# Fitting a Nanobody to a DUF6894 Family Protein

A protein surface that mixes hydrophobic and charged side chains poses a double problem: a binder must cover nonpolar atoms while leaving nearby charges either water or a suitable partner. The target here, a DUF6894 family protein from Brevundimonas (possibly a single domain of it), presented such a surface across a helix, neighboring strands and loops.

Target sequence: MASYHYAVTGIAPPTHLTVEAVDDRSANRDAVRFLAELLRDLAVSDCDGSGVRVEVRNAGGDLLGYAVASWSFSADMPDSDGRVPPAPELRR

Starting nanobody sequence: DVQLVESGGGLVQPGGSLRLSCAASESINPDSATAWYRQGPGEQRELVAVIGSDGLTLYADSVKGRFTISRDNAKNMVYLLMSNLRPEDTAVYYCNRLFEPPWGQGTQVTVSS

Predicted starting complex, target first:
Amino acid sequence: MASYHYAVTGIAPPTHLTVEAVDDRSANRDAVRFLAELLRDLAVSDCDGSGVRVEVRNAGGDLLGYAVASWSFSADMPDSDGRVPPAPELRR
Amino acid sequence: DVQLVESGGGLVQPGGSLRLSCAASESINPDSATAWYRQGPGEQRELVAVIGSDGLTLYADSVKGRFTISRDNAKNMVYLLMSNLRPEDTAVYYCNRLFEPPWGQGTQVTVSS
């Protein structure tokens, strides 16, 4: 078992976690699995963020890679009362 | 709805140990991670440890090597074993789901000589 460091950004506050894994491949696979746990919770609550990133470093601080998910949704979706807001006017 | 109840806090001297417990009031959804958070006086709540639905454990840098999170699926219990406690570990500790949980009452841990 070796120690690996996950730097999680795209959430508030940015979060730094340590995990143990048998090798680099396992640490990278576990980062993807942890990203899935994060997305489950984020998708339930609020979608105003645009992405989450988990960076993986070994005990020596060497970057091994990262896992990332991103999303984009239209800001113009109609509200619950069914009316589309008019475009703002910036003249006179 | 699953409610999580924290217990096991107390007063302990520096270098001491405590085990916190997180009990579910009903069956826990097996596809959810469980996390321990803490909030010290005048501080924001911070994530301390996570145990994922697949058993993966992760720790904040401030507690790595001193704290151990574990789960007993048969009892629907999650534990936080805290060792080599320091005064800066003094906080109310909460267990909950990852990141956007409703908060319980928490359990007070005080590390003081």

All structures, and all judgments of whether a mutation strengthened, weakened or preserved binding, were computed rather than measured. Each variant was made from the best design so far, called the working design, and compared with it. Numbering is sequential along each chain, and residues belong to the nanobody unless identified as the target's.

## CDR2, the helix and the strands

The first variant combined G52L and D54N in CDR2. G52 had only grazed target E37, while D54 formed a salt bridge with target R33 but lay near the like charge of E37. Under these mutations, predicted affinity went up, and both were carried forward. L52 lay against target R33, F34 and E37, and N54 still touched R33. Added packing or relief of repulsion could have explained the gain.

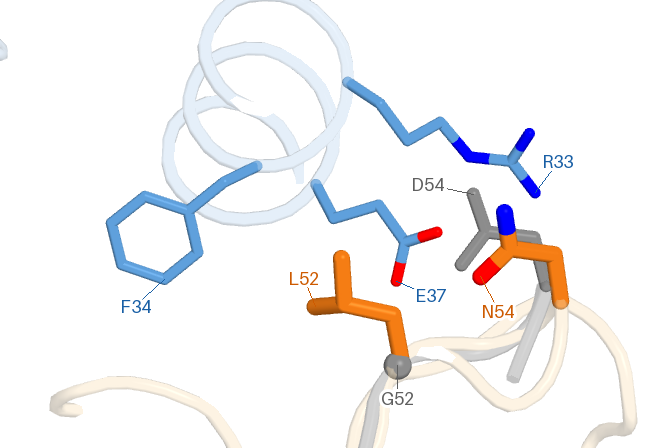
G52L and D54N beside target R33, F34 and E37, with old side chains gray, new ones orange and target residues blue. Here and below, any dashes link polar atoms that lie close in one sampled model; the text goes by what most predictions agree on, which may be fewer bonds.

Next came L58S and, in CDR3, F99M. L58 had nestled among target Y6, L17, V19 and F34, and F99 against target I11 and L38. The variant was predicted to leave the nanobody far less able to bind, and was discarded. M99 kept the old contacts, whereas S58 reached only target L17. A small polar side chain probably left this hydrophobic patch uncovered.

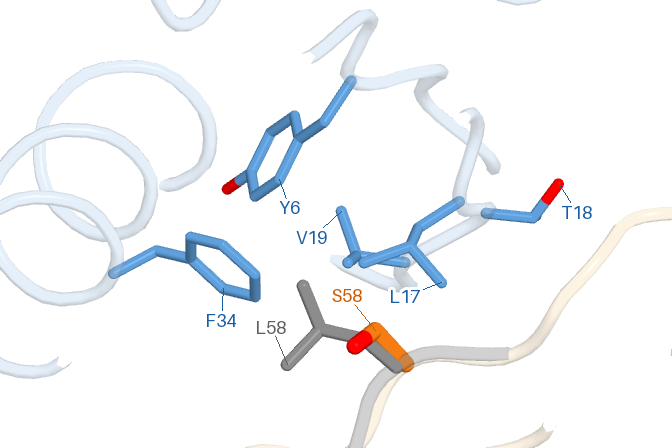
L58S with target Y6, L17, V19 and F34.

## CDR1 and CDR3 at the end of the helix

D31E was paired with F99Y. The backbone of D31 had hydrogen-bonded to target R40, and F99 touched target I11 and L38. The computed call was that binding stayed about flat, so the working design stood. Y99 preserved the ring's contacts and added a hydrogen bond to target T15, while E31 made no lasting contact. The effects may have been small or may have cancelled.

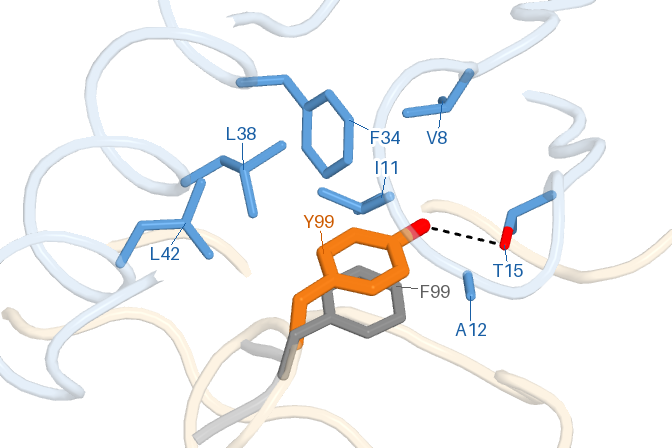
F99Y among target I11, T15, L38 and L42.

S32Y and L98D followed. S32 had scarcely reached target R40; L98 rested against target E37, L38 and D41, with its backbone hydrogen-bonded to D41. Had this pair been adopted, the target would have been held far more weakly, according to the prediction. Y32 remained peripheral, but D98 lost the contacts with target E37 and L38 and put a carboxylate beside D41. Lost packing and charge repulsion were the likely causes.

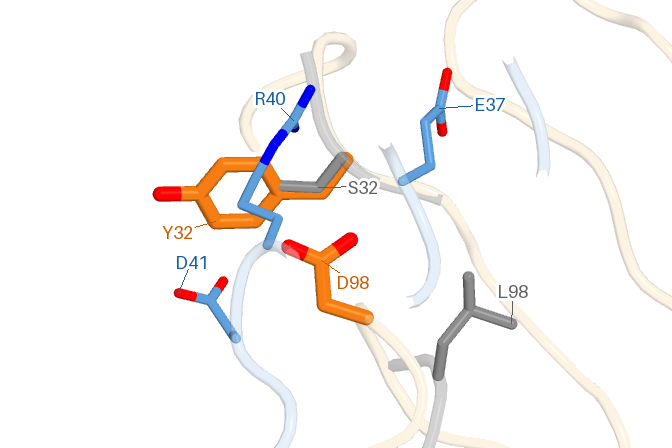
S32Y and L98D near target E37, R40 and D41, with the old binder laid onto the new pose.

D31E and F99Y then returned with E100S, which replaced a glutamate lying near target D41. For this variant, predicted affinity rose relative to the working design, and all three mutations were kept. Y99 again hydrogen-bonded to target T15, while E31 and S100 only brushed the target. Because the first two mutations had tied on their own, the gain pointed to E100S, probably through removal of a repulsive negative charge.

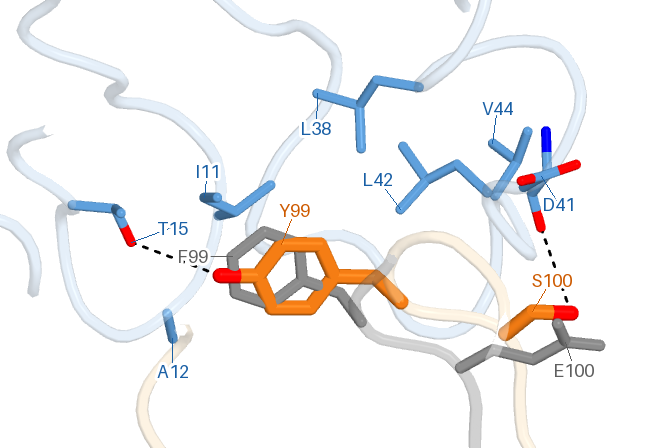
F99Y and E100S with target I11, T15, L38 and D41.

The next variant carried S53Y and L98M. The hydroxyl of S53 had hydrogen-bonded to target R33 and E37, and L98 touched target E37, L38 and D41. Against the variant, the predicted advantage in binding went to the working design. M98 kept its contacts and added target F34, but Y53 retained only a backbone bond to target E37. Losing the serine's hydrogen bonds seemed the likelier cost.

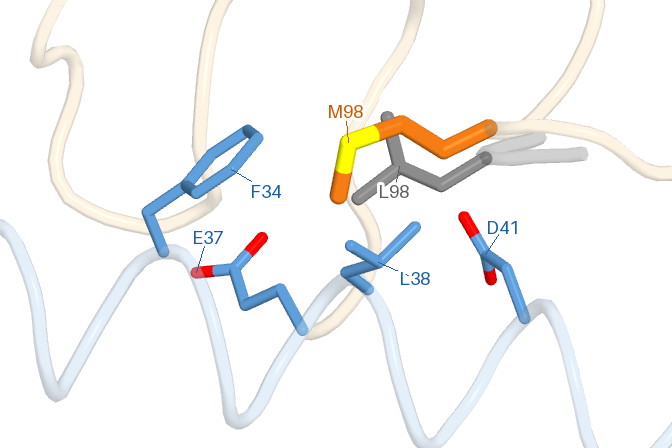
L98M against target F34, E37, L38 and D41.

S32R and S53T altered two serines, the first at the fringe of target R40 and the second bonded to target R33 and E37. Under this pair, computed affinity went up, and the variant became the working design. R32 formed a salt bridge with target D41, although it lay against the like-charged target R40. T53 kept the hydrogen bonds and fitted more closely against target E37, plausibly through its extra methyl group. Either mutation could have supplied the gain, which came despite the loss of the bond from Y99 to target T15.

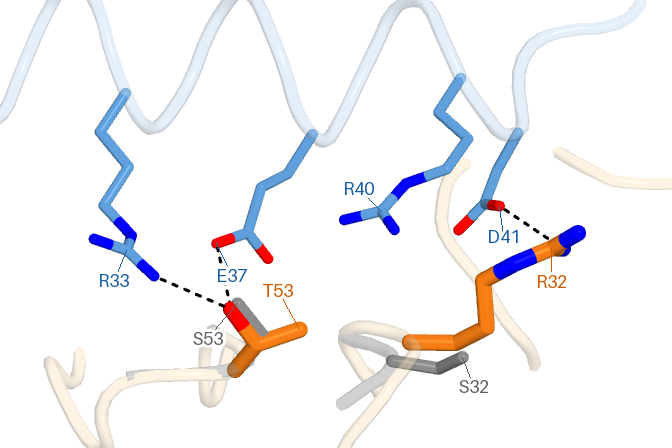
S32R and S53T along target R33, E37, R40 and D41.

Y99I and S100R came next. Y99 had covered target I11, L38 and L42 and shared a backbone hydrogen bond with target A43; S100 bonded to the backbone of target D41. The variant was expected to leave the nanobody less able to bind, and was set aside. I99 kept the hydrophobic contacts and R100 touched target S45, but both hydrogen bonds disappeared, as did framework contacts with target P13 and H16. The nanobody may have seated less well overall.

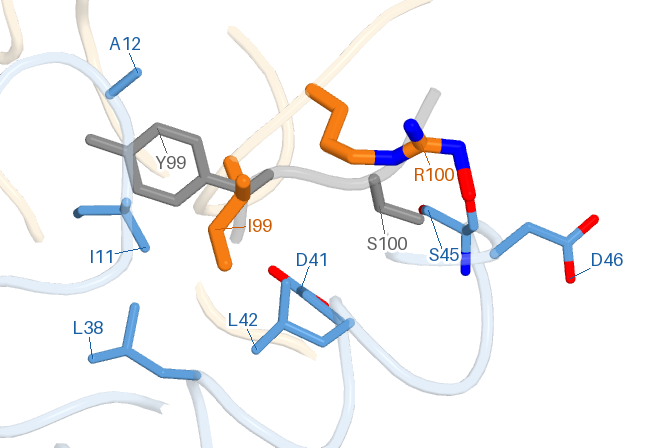
Y99I and S100R with target I11, L38, D41, L42 and S45.

R32Y and S100A removed a salt bridge and a hydrogen bond, respectively, to target D41. Here the call was for roughly flat predicted binding, and neither mutation was kept. Y32 leaned on target R40, A100 still touched target D41, and the nanobody's R97 took up a salt bridge with that aspartate, possibly compensating.

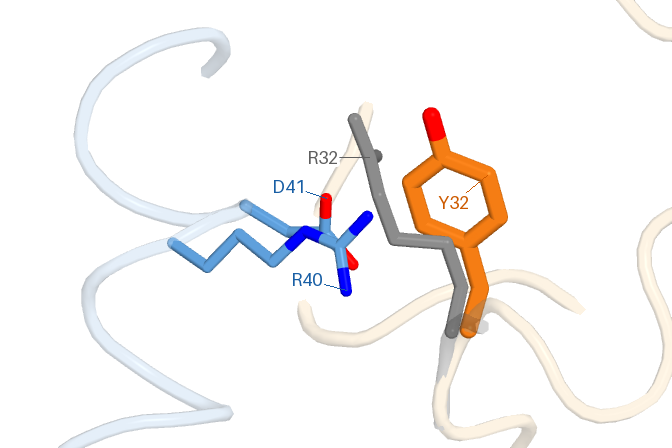
R32Y beside target R40 and D41.

## The patch between strands and helix

E31Q, L58G and Y59R were introduced together. E31 and Y59 had made backbone hydrogen bonds to target R40 and T18, respectively, while L58 covered the hydrophobic patch. Had these mutations been adopted, the modelled grip on the target would have been weaker. Both backbone bonds survived, but G58 hardly reached the patch, and the salt bridge from K64 to target E20 was lost. Removal of the leucine side chain was the most plausible cause.

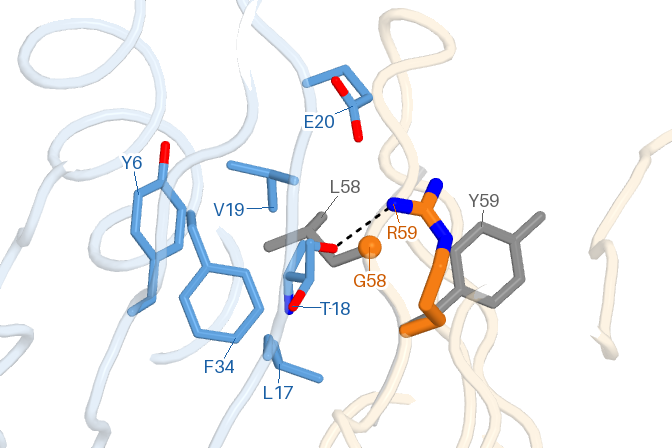
L58G and Y59R with target Y6, L17, T18, V19, E20 and F34.

L56T and L58Q made two leucines polar. L56 had touched target V19 and D30, next to L58 on the patch. For this variant, predicted affinity fell far below that of the working design. T56 only skimmed target D30, yet Q58 touched the same residues as leucine had. Contact alone was apparently insufficient, perhaps because burying an amide among nonpolar groups costs it hydrogen bonds to water.

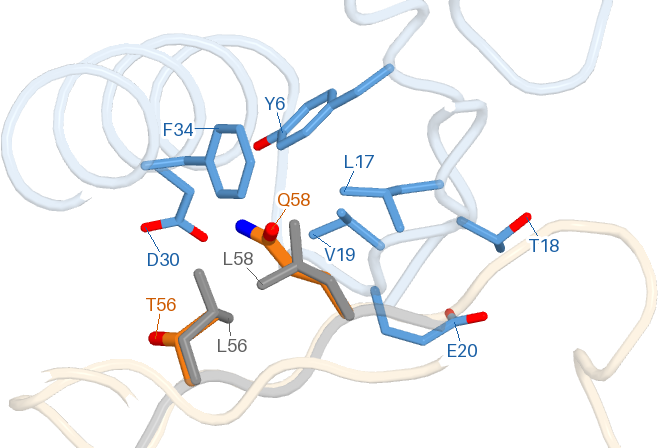
L56T and L58Q with target Y6, L17, V19, D30 and F34.

T57Y accompanied L58H. T57 had made only glancing contact with target T18 and V19, whereas L58 sat among target Y6, L17, V19 and F34. In predicted binding, the working design held a large advantage over this variant. Y57 found no stable partner, H58 retained the leucine's neighbors, and L56 lost target V19. Again a polar group seemed ill suited to the patch, although T57Y may have contributed.

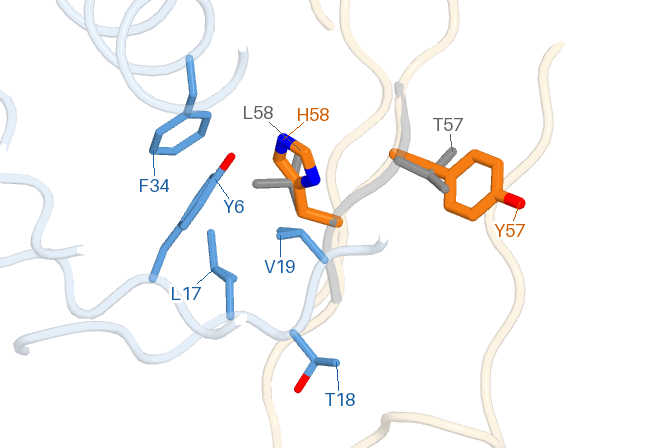
T57Y and L58H with target Y6, L17, T18, V19 and F34.

## The helix face and its margins

L52N and P101R changed a leucine touching target F34 and E37 and a proline touching target A43 and D46. Under these mutations, predicted affinity held about steady, and the working design was retained. N52 largely withdrew from the helix, while R101 formed a salt bridge with target D46. Either the bridge offset the lost packing or neither mattered much.

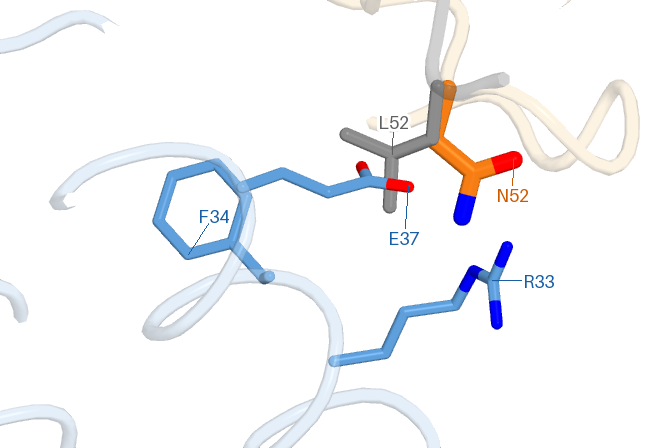
L52N facing target R33, F34 and E37.

E31D was combined with L98M. E31 had bonded through its backbone to target R40, and L98 lay against target E37, L38 and D41. The variant was predicted to leave the nanobody about as able to bind, and was not taken up. D31 kept the backbone bond, and M98 settled against target F34 and L38. Methionine thus seemed tolerable, casting further suspicion on S53Y in the earlier pairing.

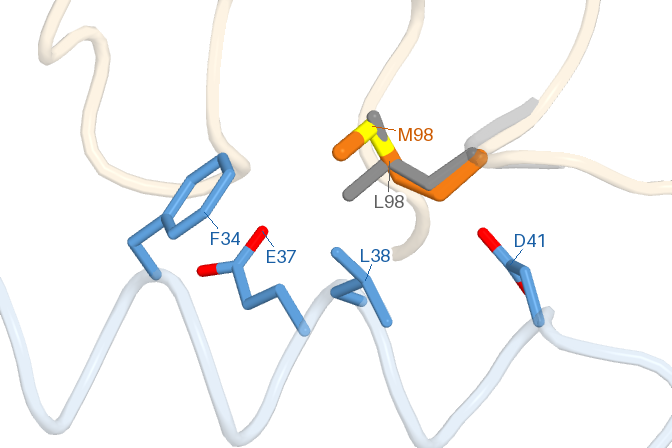
L98M with target F34, E37, L38 and D41.

Y59L and R97F replaced residues that had paired with the backbone of target T18 and touched target D41, respectively. The computed call was essentially flat binding, leaving the working design in place. Both interactions persisted. Position 59 probably tolerated the change because its hydrogen bond used only main-chain atoms.

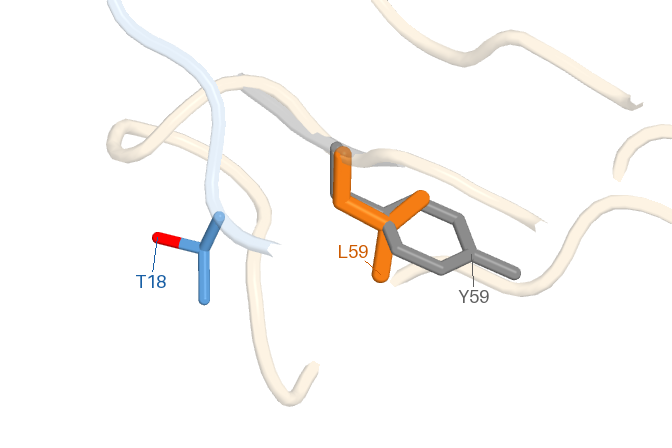
Y59L beside target T18.

E31A and L52I followed, at positions that had bonded to target R40 and rested against target F34 and E37, respectively. Had they been adopted, the target would have been held about equally tightly in the model. A31 preserved the backbone bond, suggesting that the glutamate side chain was dispensable, and I52 exchanged contact with target F34 for R33.

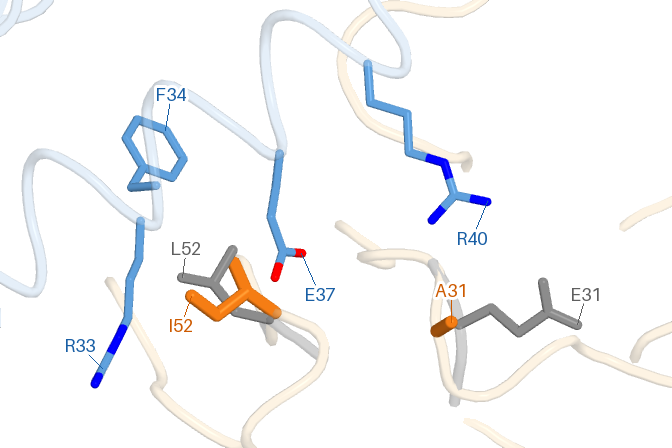
E31A and L52I with target R33, F34, E37 and R40.

L52S and L98T shortened two leucines that together had spanned target F34, E37, L38 and D41. For this variant, computed affinity fell sharply relative to the working design. S52 scarcely met the helix; T98 gained a hydrogen bond to target D41 but lost E37 and L38. Since a polar residue had been tolerated at 52, albeit alongside P101R, lost hydrophobic contact at 98 was the stronger suspect.

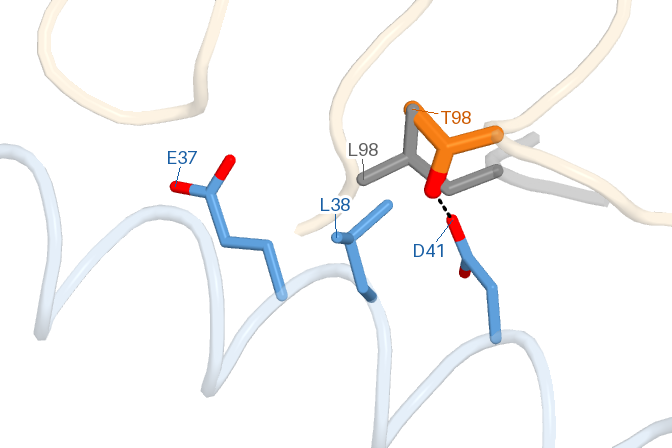
L98T against target E37, L38 and D41.

Another variant joined L52I, Y59K and L98I. Both leucines had lain on the helix, L98 also bonding to target D41, while Y59 paired with target T18. The comparison of predicted binding favored the working design. I52 and K59 preserved their predecessors' contacts, but I98 lost target D41, and hydrogen bonds from T53 and D61 to target R33 and H16 disappeared. Branching near the backbone may have fitted poorly at 98, though that mutation was not isolated.

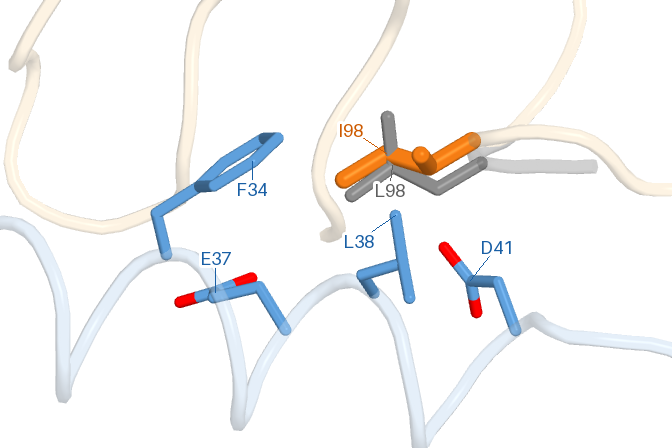
L98I with target F34, E37, L38 and D41.

T53L and Y99G removed the hydroxyl bonded to target R33 and E37 and the ring covering target I11, L38 and L42. Under this pair, predicted affinity went down steeply, and the variant was discarded. L53 kept only its backbone bond to target E37, and G99 merely grazed target D41. Both losses probably mattered, but their shares could not be separated.

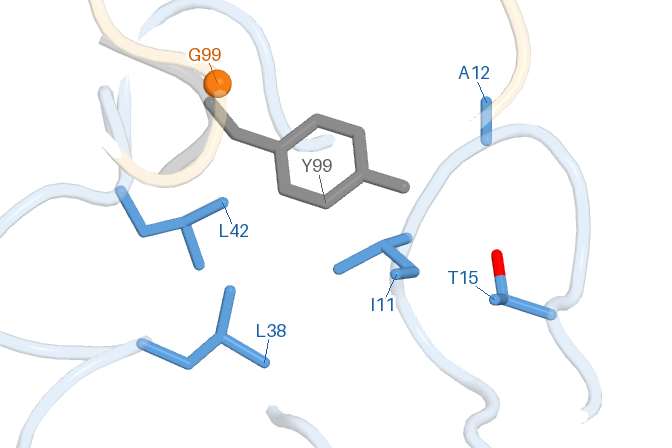
Y99G with target I11, T15, L38 and L42.

## The whole interface

The best design carried D31E, S32R, G52L, S53T, D54N, F99Y and E100S, and was predicted to bind far better than the starting nanobody.

Final sequence: DVQLVESGGGLVQPGGSLRLSCAASESINPERATAWYRQGPGEQRELVAVILTNGLTLYADSVKGRFTISRDNAKNMVYLLMSNLRPEDTAVYYCNRLYSPPWGQGTQVTVSS

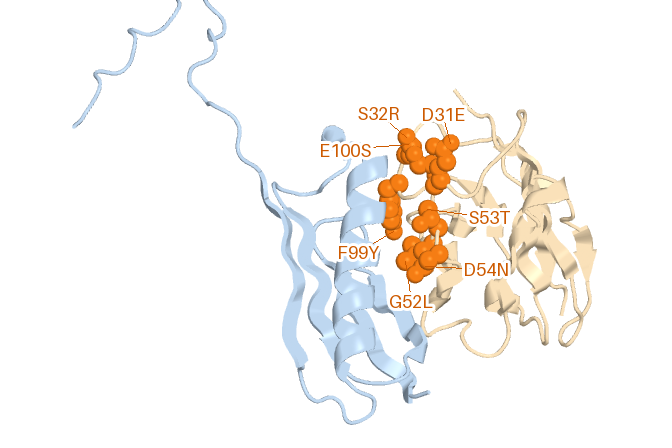
The final complex, with the target pale blue, the nanobody pale orange and side chains that differ from the start as orange spheres.

Although mutations always came in groups, the predictions pointed to three hydrophobic anchors. They favored leucine at 58 over target Y6, L17, V19 and F34; leucine or methionine at 98 against the helix around target L38; and a large side chain such as tyrosine or phenylalanine at 99 over target I11 and L38.

Around these anchors, they favored a small hydroxyl-bearing residue at 53 for target R33 and E37, a small neutral one at 100, and possibly an arginine within reach of target D41. Positions 31, 52 and 59 appeared more permissive. The predictions disfavored polar or tiny residues at the anchors, bulky replacements at 53, and negative charge beside target D41.